User: The target is a RICIN domain-containing protein from Phenylobacterium sp., possibly one domain of it: MPPDQRVRFISYLNPNLALGRDGAKTVIRNLNESGLVWIRRDRGPGAFSLLHETDNYGLFWSGKGDPLGLCPFNPDDREQYCTADLLGAGRWPWFALNNHDHSHVADVDHSGTTSGTNVIAWTWYSSAQPEDNQVWRMENV

The starting minibinder is: LKLNFEGSRAEALANLDEALKKYEGKSLSDFSEKQVDALYRKVGMDYIDAEQNGEEFTAEDFREIVKAVKEYV

Computed backbone of the complex, before any changes:
């Protein structure tokens, strides 16, 4: 098992913003704000969990249209598993951040560009490129 | 070990197939579709990690991933 990695997820839509939290839900935050560091923990081939550095709460995939959530970490809960969909085609190393079965992606709600905008679970049709608000880059810290 | 993920998925898989043959004596046809998908995603993410840390993605890193993927059902 590879060791845990400390990471931030940079928004493609606005690279001055990264995945963070507001209480029990995910939002984008400015890079100069706190709460942007996640512990990426391997969950088998091609999957990982994200634990928030402040309290080790696990990011979990809520329902379509809902903000992604934070709850006590449970390594056996597939709703706390993420995968990455590598985009290639000139977008390396950017990717879509998916749930375990690729039914949803992490989506900056309404393509908001301000701190506090929700990051929600949404769909991406596999026959098209993901929208810019569904694309992220991982940055080790 | 040098891999290329900047092209299409098919091109990246061809690179992985070449690496499997060279370092493991295997081919992608030895793996299920689910295992191929897991290999692609895991190697890709670990390759990103290595680049971000200023480290080389090694043949040993690759072998460990292949072993884990083969055990994945």

Where do they meet?

Model: The binder's second helix lies across target Arg40, Pro45, Leu86, Trp92 and Met138, while an early binder loop pairs backbones with target Ala89. All structures and changes in binding here are predicted, not measured.

User: My budget only covers variants that improve binding. Does E6D/Y47F qualify?

Model: It doesn't; predicted binding is flat, so neither change stays. In the binder's loop, Asp6 keeps Glu6's contacts with target Ala89 and Trp92 and adds hydrogen bonds to Gly90. On the second helix, Phe47 rests against target Trp92 as Tyr47 does, suggesting the hydroxyl matters little.

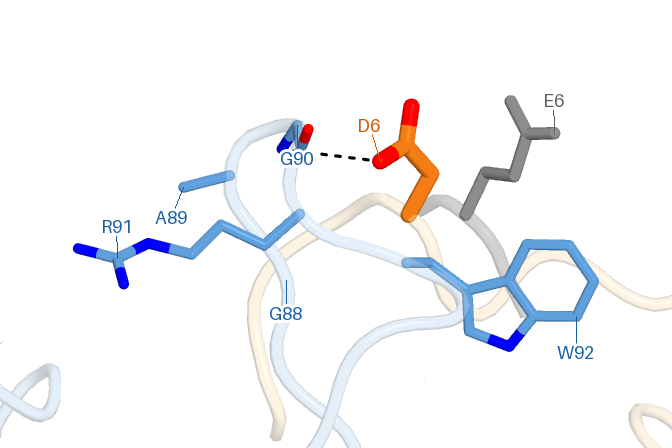
E6D near target Ala89, Gly90 and Trp92, with the old side chain gray, the new one orange and target residues blue. Here and below, any dashes link polar atoms that lie close in one sampled model; the description keeps to bonds found in a majority of the models.

User: Does E6L/E51G leave the target bound more firmly than the starting design does?

Model: No, far less firmly, by prediction, and no reliable pose emerges. Binder Glu51 only grazes target Trp92, but glycine may weaken its helix, while Leu6 makes the contacting loop less polar. Either could be responsible.

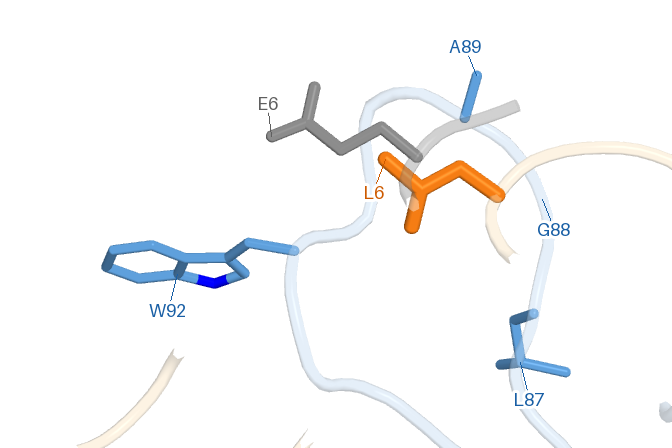
E6L near target Ala89 and Trp92.

User: Is I48M/Q52R expected to enhance or reduce affinity?

Model: It is expected to enhance it greatly, making this the best design so far. Both changes sit on the second helix. Flexible Met48 keeps Ile48's contacts with target Trp92 and Pro93 and also reaches Phe95. Where Gln52 simply rests on target Asn140, the longer Arg52 hydrogen-bonds to it and Gln5 and lies along Met138, despite the like charge of target Arg40 nearby. Binder Glu51 also gains a hydrogen bond to target Trp92. The two changes share the credit.

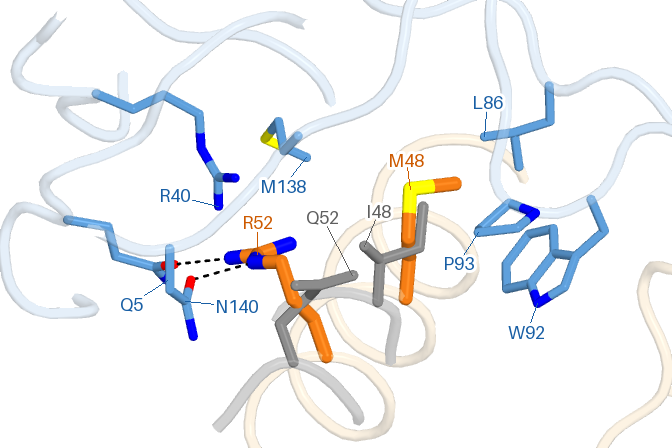
I48M/Q52R near target Gln5, Trp92, Pro93 and Asn140.

User: Say what M48L/E51V does to the interaction.

Model: It loosens the modelled interaction greatly, leaving the pose uncertain. Branched leucine may not fit where Met48 meets target Trp92, Pro93 and Phe95, and valine cannot make Glu51's hydrogen bond to target Trp92.

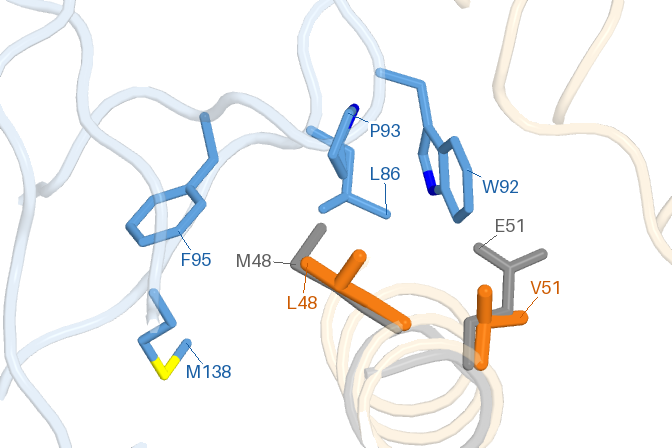
M48L/E51V near target Trp92, Pro93 and Phe95.

User: Does K42L/M45A earn a place in my budget?

Model: It doesn't; predicted binding falls sharply, with no dependable pose. Leucine cannot form binder Lys42's salt bridge to target Asp42, and alanine is probably too short to replace binder Met45 against target Arg40 and Met138.

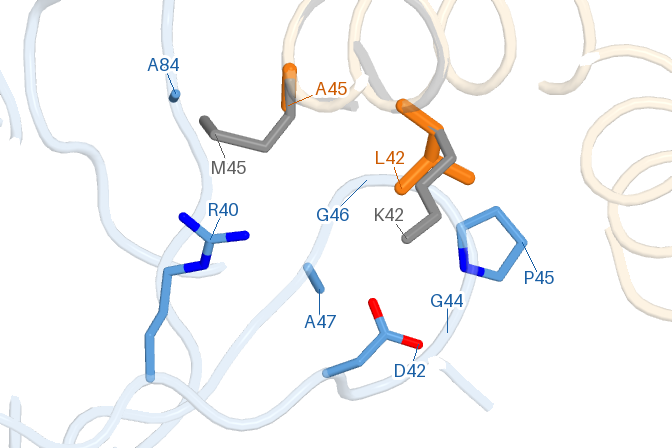
K42L/M45A laid onto the earlier design's pose, near target Arg40, Asp42 and Pro45.

User: Does G44W/D49T hold the target more firmly than the best design so far?

Model: No, the predicted hold is far weaker, and the binder's placement is unclear. Binder Gly44 sits just off target Leu86 and Trp92, where tryptophan may be too bulky. Threonine also lacks the charge for Asp49's salt bridge to target Arg40.

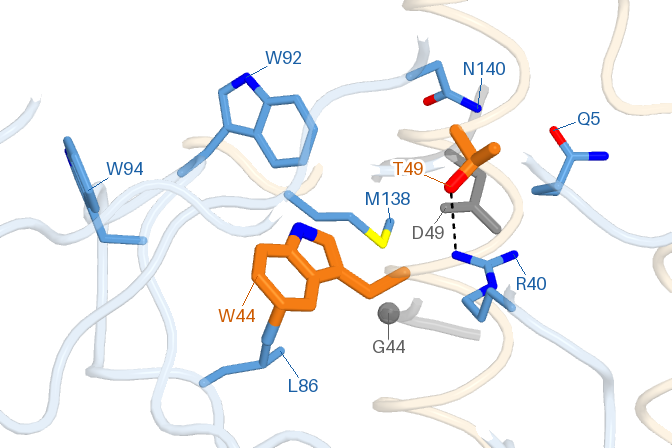
G44W/D49T near target Arg40, Leu86 and Trp92.

User: Should M48T enhance affinity or reduce it?

Model: A large reduction is expected, with no trustworthy pose. This lone change shows that binder position 48 matters: short, polar threonine probably covers target Trp92, Pro93 and Phe95 poorly.

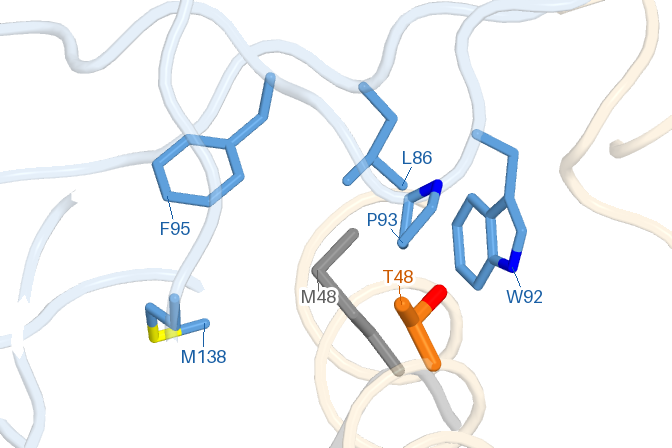
M48T laid onto the earlier design's pose, near target Trp92, Pro93 and Phe95.

User: What does E6D/E64K do to the interaction?

Model: It tightens the predicted interaction, and both changes join the best design so far. Asp6 keeps Glu6's contacts and adds hydrogen bonds to the backbone of target Gly90, Arg91 and Trp92; a short carboxylate suits exposed backbone amides. Binder position 64, on the third helix, makes no lasting target contact either way. Still, E6D brings no gain alongside Y47F earlier, so it cannot take sole credit.

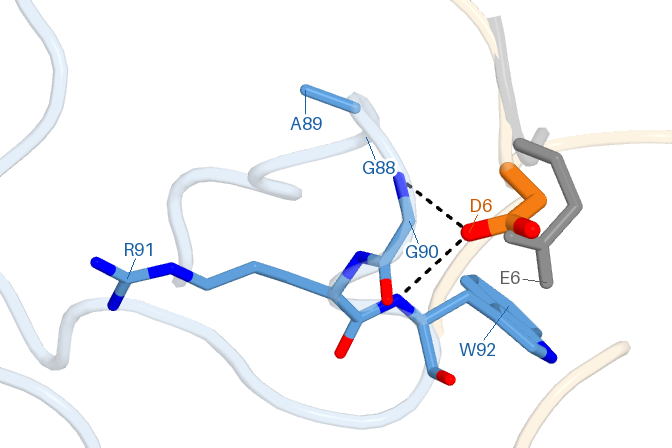
E6D near target Gly90, Arg91 and Trp92.

User: Does A38E/I65V qualify as an improvement?

Model: It doesn't; computed binding drops steeply and the pose is unresolved. Binder Ala38 skims target Pro45 and Gly46, where a larger, charged side chain may be unwelcome. Binder Ile65, on the third helix, stays clear of the target.

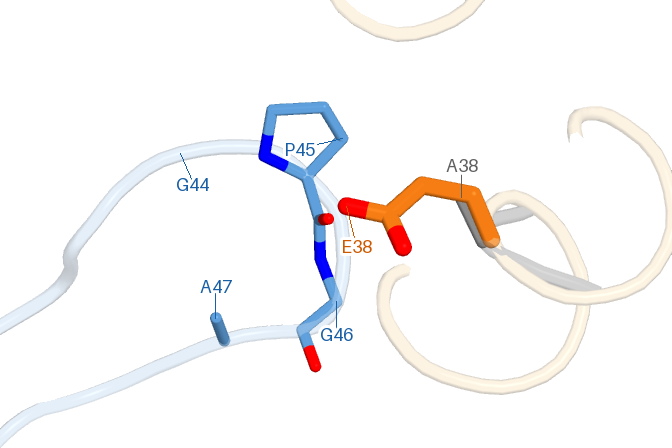
A38E laid onto the earlier design's pose, near target Pro45 and Gly46.

User: Is the target held more firmly with D6M/G44V?

Model: No, less firmly, as modelled. Binder Val44 settles against target Leu86 and Trp92, which Gly44 hardly reaches. But Met6 loses Asp6's side-chain hydrogen bonds to the target loop and the backbone pairing with Ala89, which may outweigh the added packing.

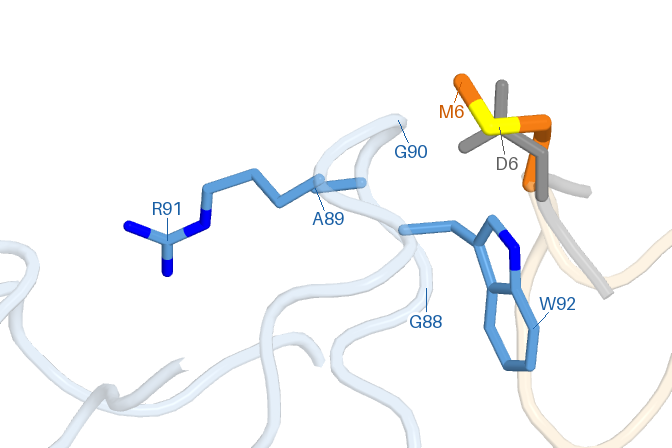
D6M near target Ala89, Gly90 and Trp92.

User: Which way is K42W expected to move affinity?

Model: Upward, and it becomes the best design so far. Binder Trp42 gives up lysine's salt bridge to target Asp42 but extends its contact from target Pro45 to Gly46. A broad aromatic ring plausibly suits this proline and glycine surface, and the salt bridge looks dispensable.

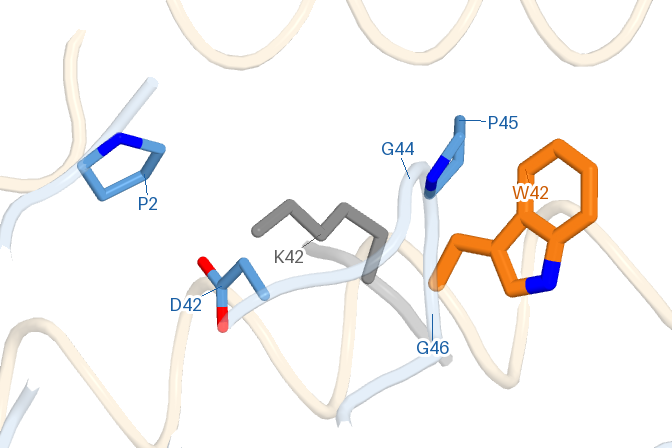
K42W near target Asp42, Pro45 and Gly46.

User: Say how D6M/E51D affects the interaction.

Model: It loosens it, by prediction. Met6 again loses hydrogen bonds to the target loop, at Ala89 and Trp92. The shorter Asp51 still touches target Trp92 but lacks Glu51's hydrogen bond. Both losses may contribute.

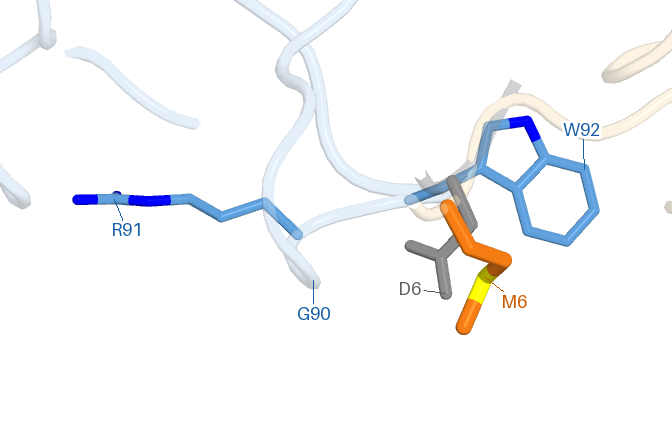
D6M near target Gly90, Arg91 and Trp92.

User: Is M48D/R52N worth my budget?

Model: It isn't; predicted binding goes far down, without a credible pose. Aspartate puts a charge where Met48 meets the target's nonpolar Trp92, Pro93 and Phe95. Asparagine is probably too short to span target Gln5 and Asn140 as Arg52 does.

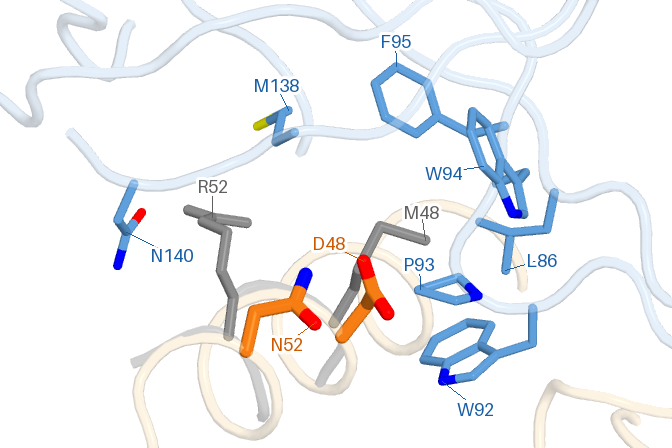
M48D/R52N laid onto the earlier design's pose, near target Trp92, Phe95 and Asn140.

User: Does I65V alone give a firmer hold?

Model: No, the predicted hold is about as firm, so Ile65 stays. Neither side chain keeps contact with the target. This points to A38E as the problem in their earlier pairing, although that design lacks binder Trp42.

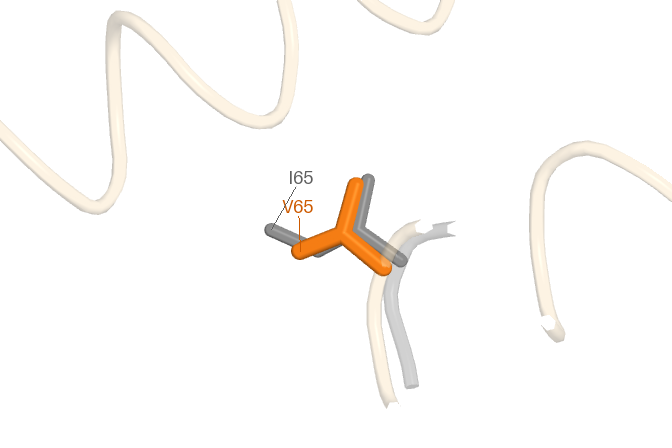
I65V, with no target residue close enough to draw.

User: Is Y40H/M48V expected to be enhancing or reducing?

Model: It is expected to be strongly reducing. Binder His40 keeps little of Tyr40's contact with target Leu86. Val48 touches target Leu86, Trp92 and Pro93 but falls short of Phe95. Binder Phe5 also loses target Leu86, and Glu51 its hydrogen bond, so the smaller side chains seem to unsettle the whole patch.

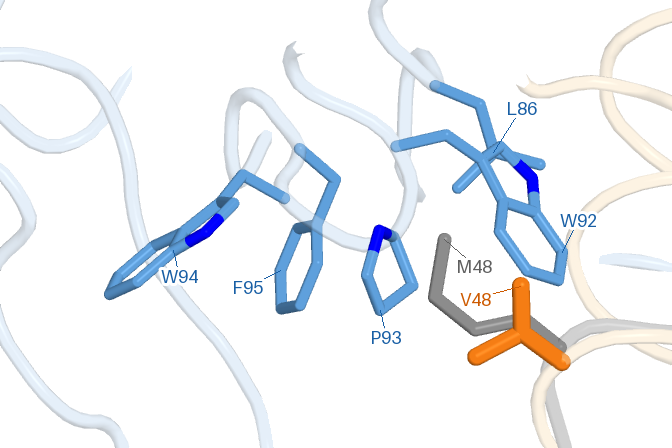
M48V near target Leu86, Trp92, Pro93 and Phe95.

User: What does D6T/M45L do to the interaction?

Model: It loosens the computed interaction greatly. Thr6 still touches target Trp92 but loses Asp6's hydrogen bonds to the loop. Binder Leu45 meets target Gly46 and Phe48 instead of Met45's partners, Ala84 and Met138, so being nonpolar may not be enough here.

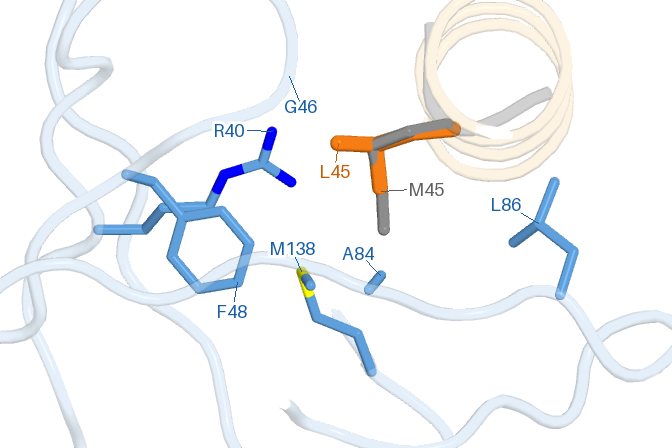
M45L near target Gly46, Phe48, Ala84 and Met138.

User: Which design is best overall?

Model: The one carrying E6D/K42W/I48M/Q52R/E64K, predicted to bind far better than the start, with a confidently modelled interface: LKLNFDGSRAEALANLDEALKKYEGKSLSDFSEKQVDALYRWVGMDYMDAERNGEEFTAEDFRKIVKAVKEYV

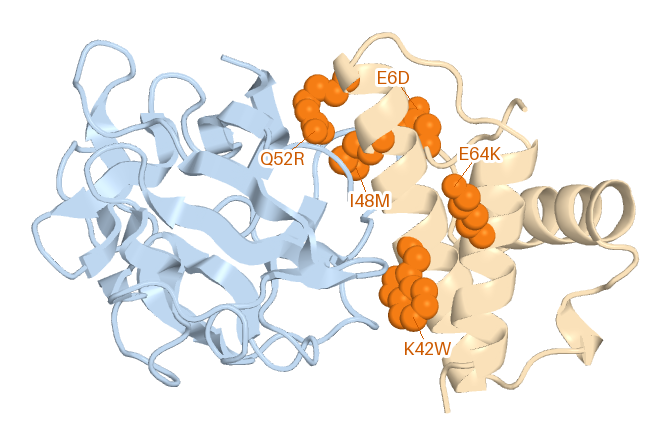
The final complex, target pale blue and binder pale orange, with side chains that differ from the start as orange spheres.

User: What does this target want from a binder?

Model: The predictions favor nonpolar cover for the target's Leu86, Trp92, Pro93 and Phe95, supplied by binder Met48 and aromatic rings at 5, 40 and 47. They also favor binder Met45 against target Ala84 and Met138, and a broad ring at binder 42 over target Pro45.

Around that core, they favor polar partners: binder Asp6 for the target's loop backbone, Asp49 for target Arg40, Glu51 for target Trp92, and Arg52 for target Gln5 and Asn140.

They disfavor short or polar side chains at binder 48 and, less certainly because the changes come in pairs, losing the acid at 6, replacing Met45, shortening Glu51, or enlarging Ala38 or Gly44.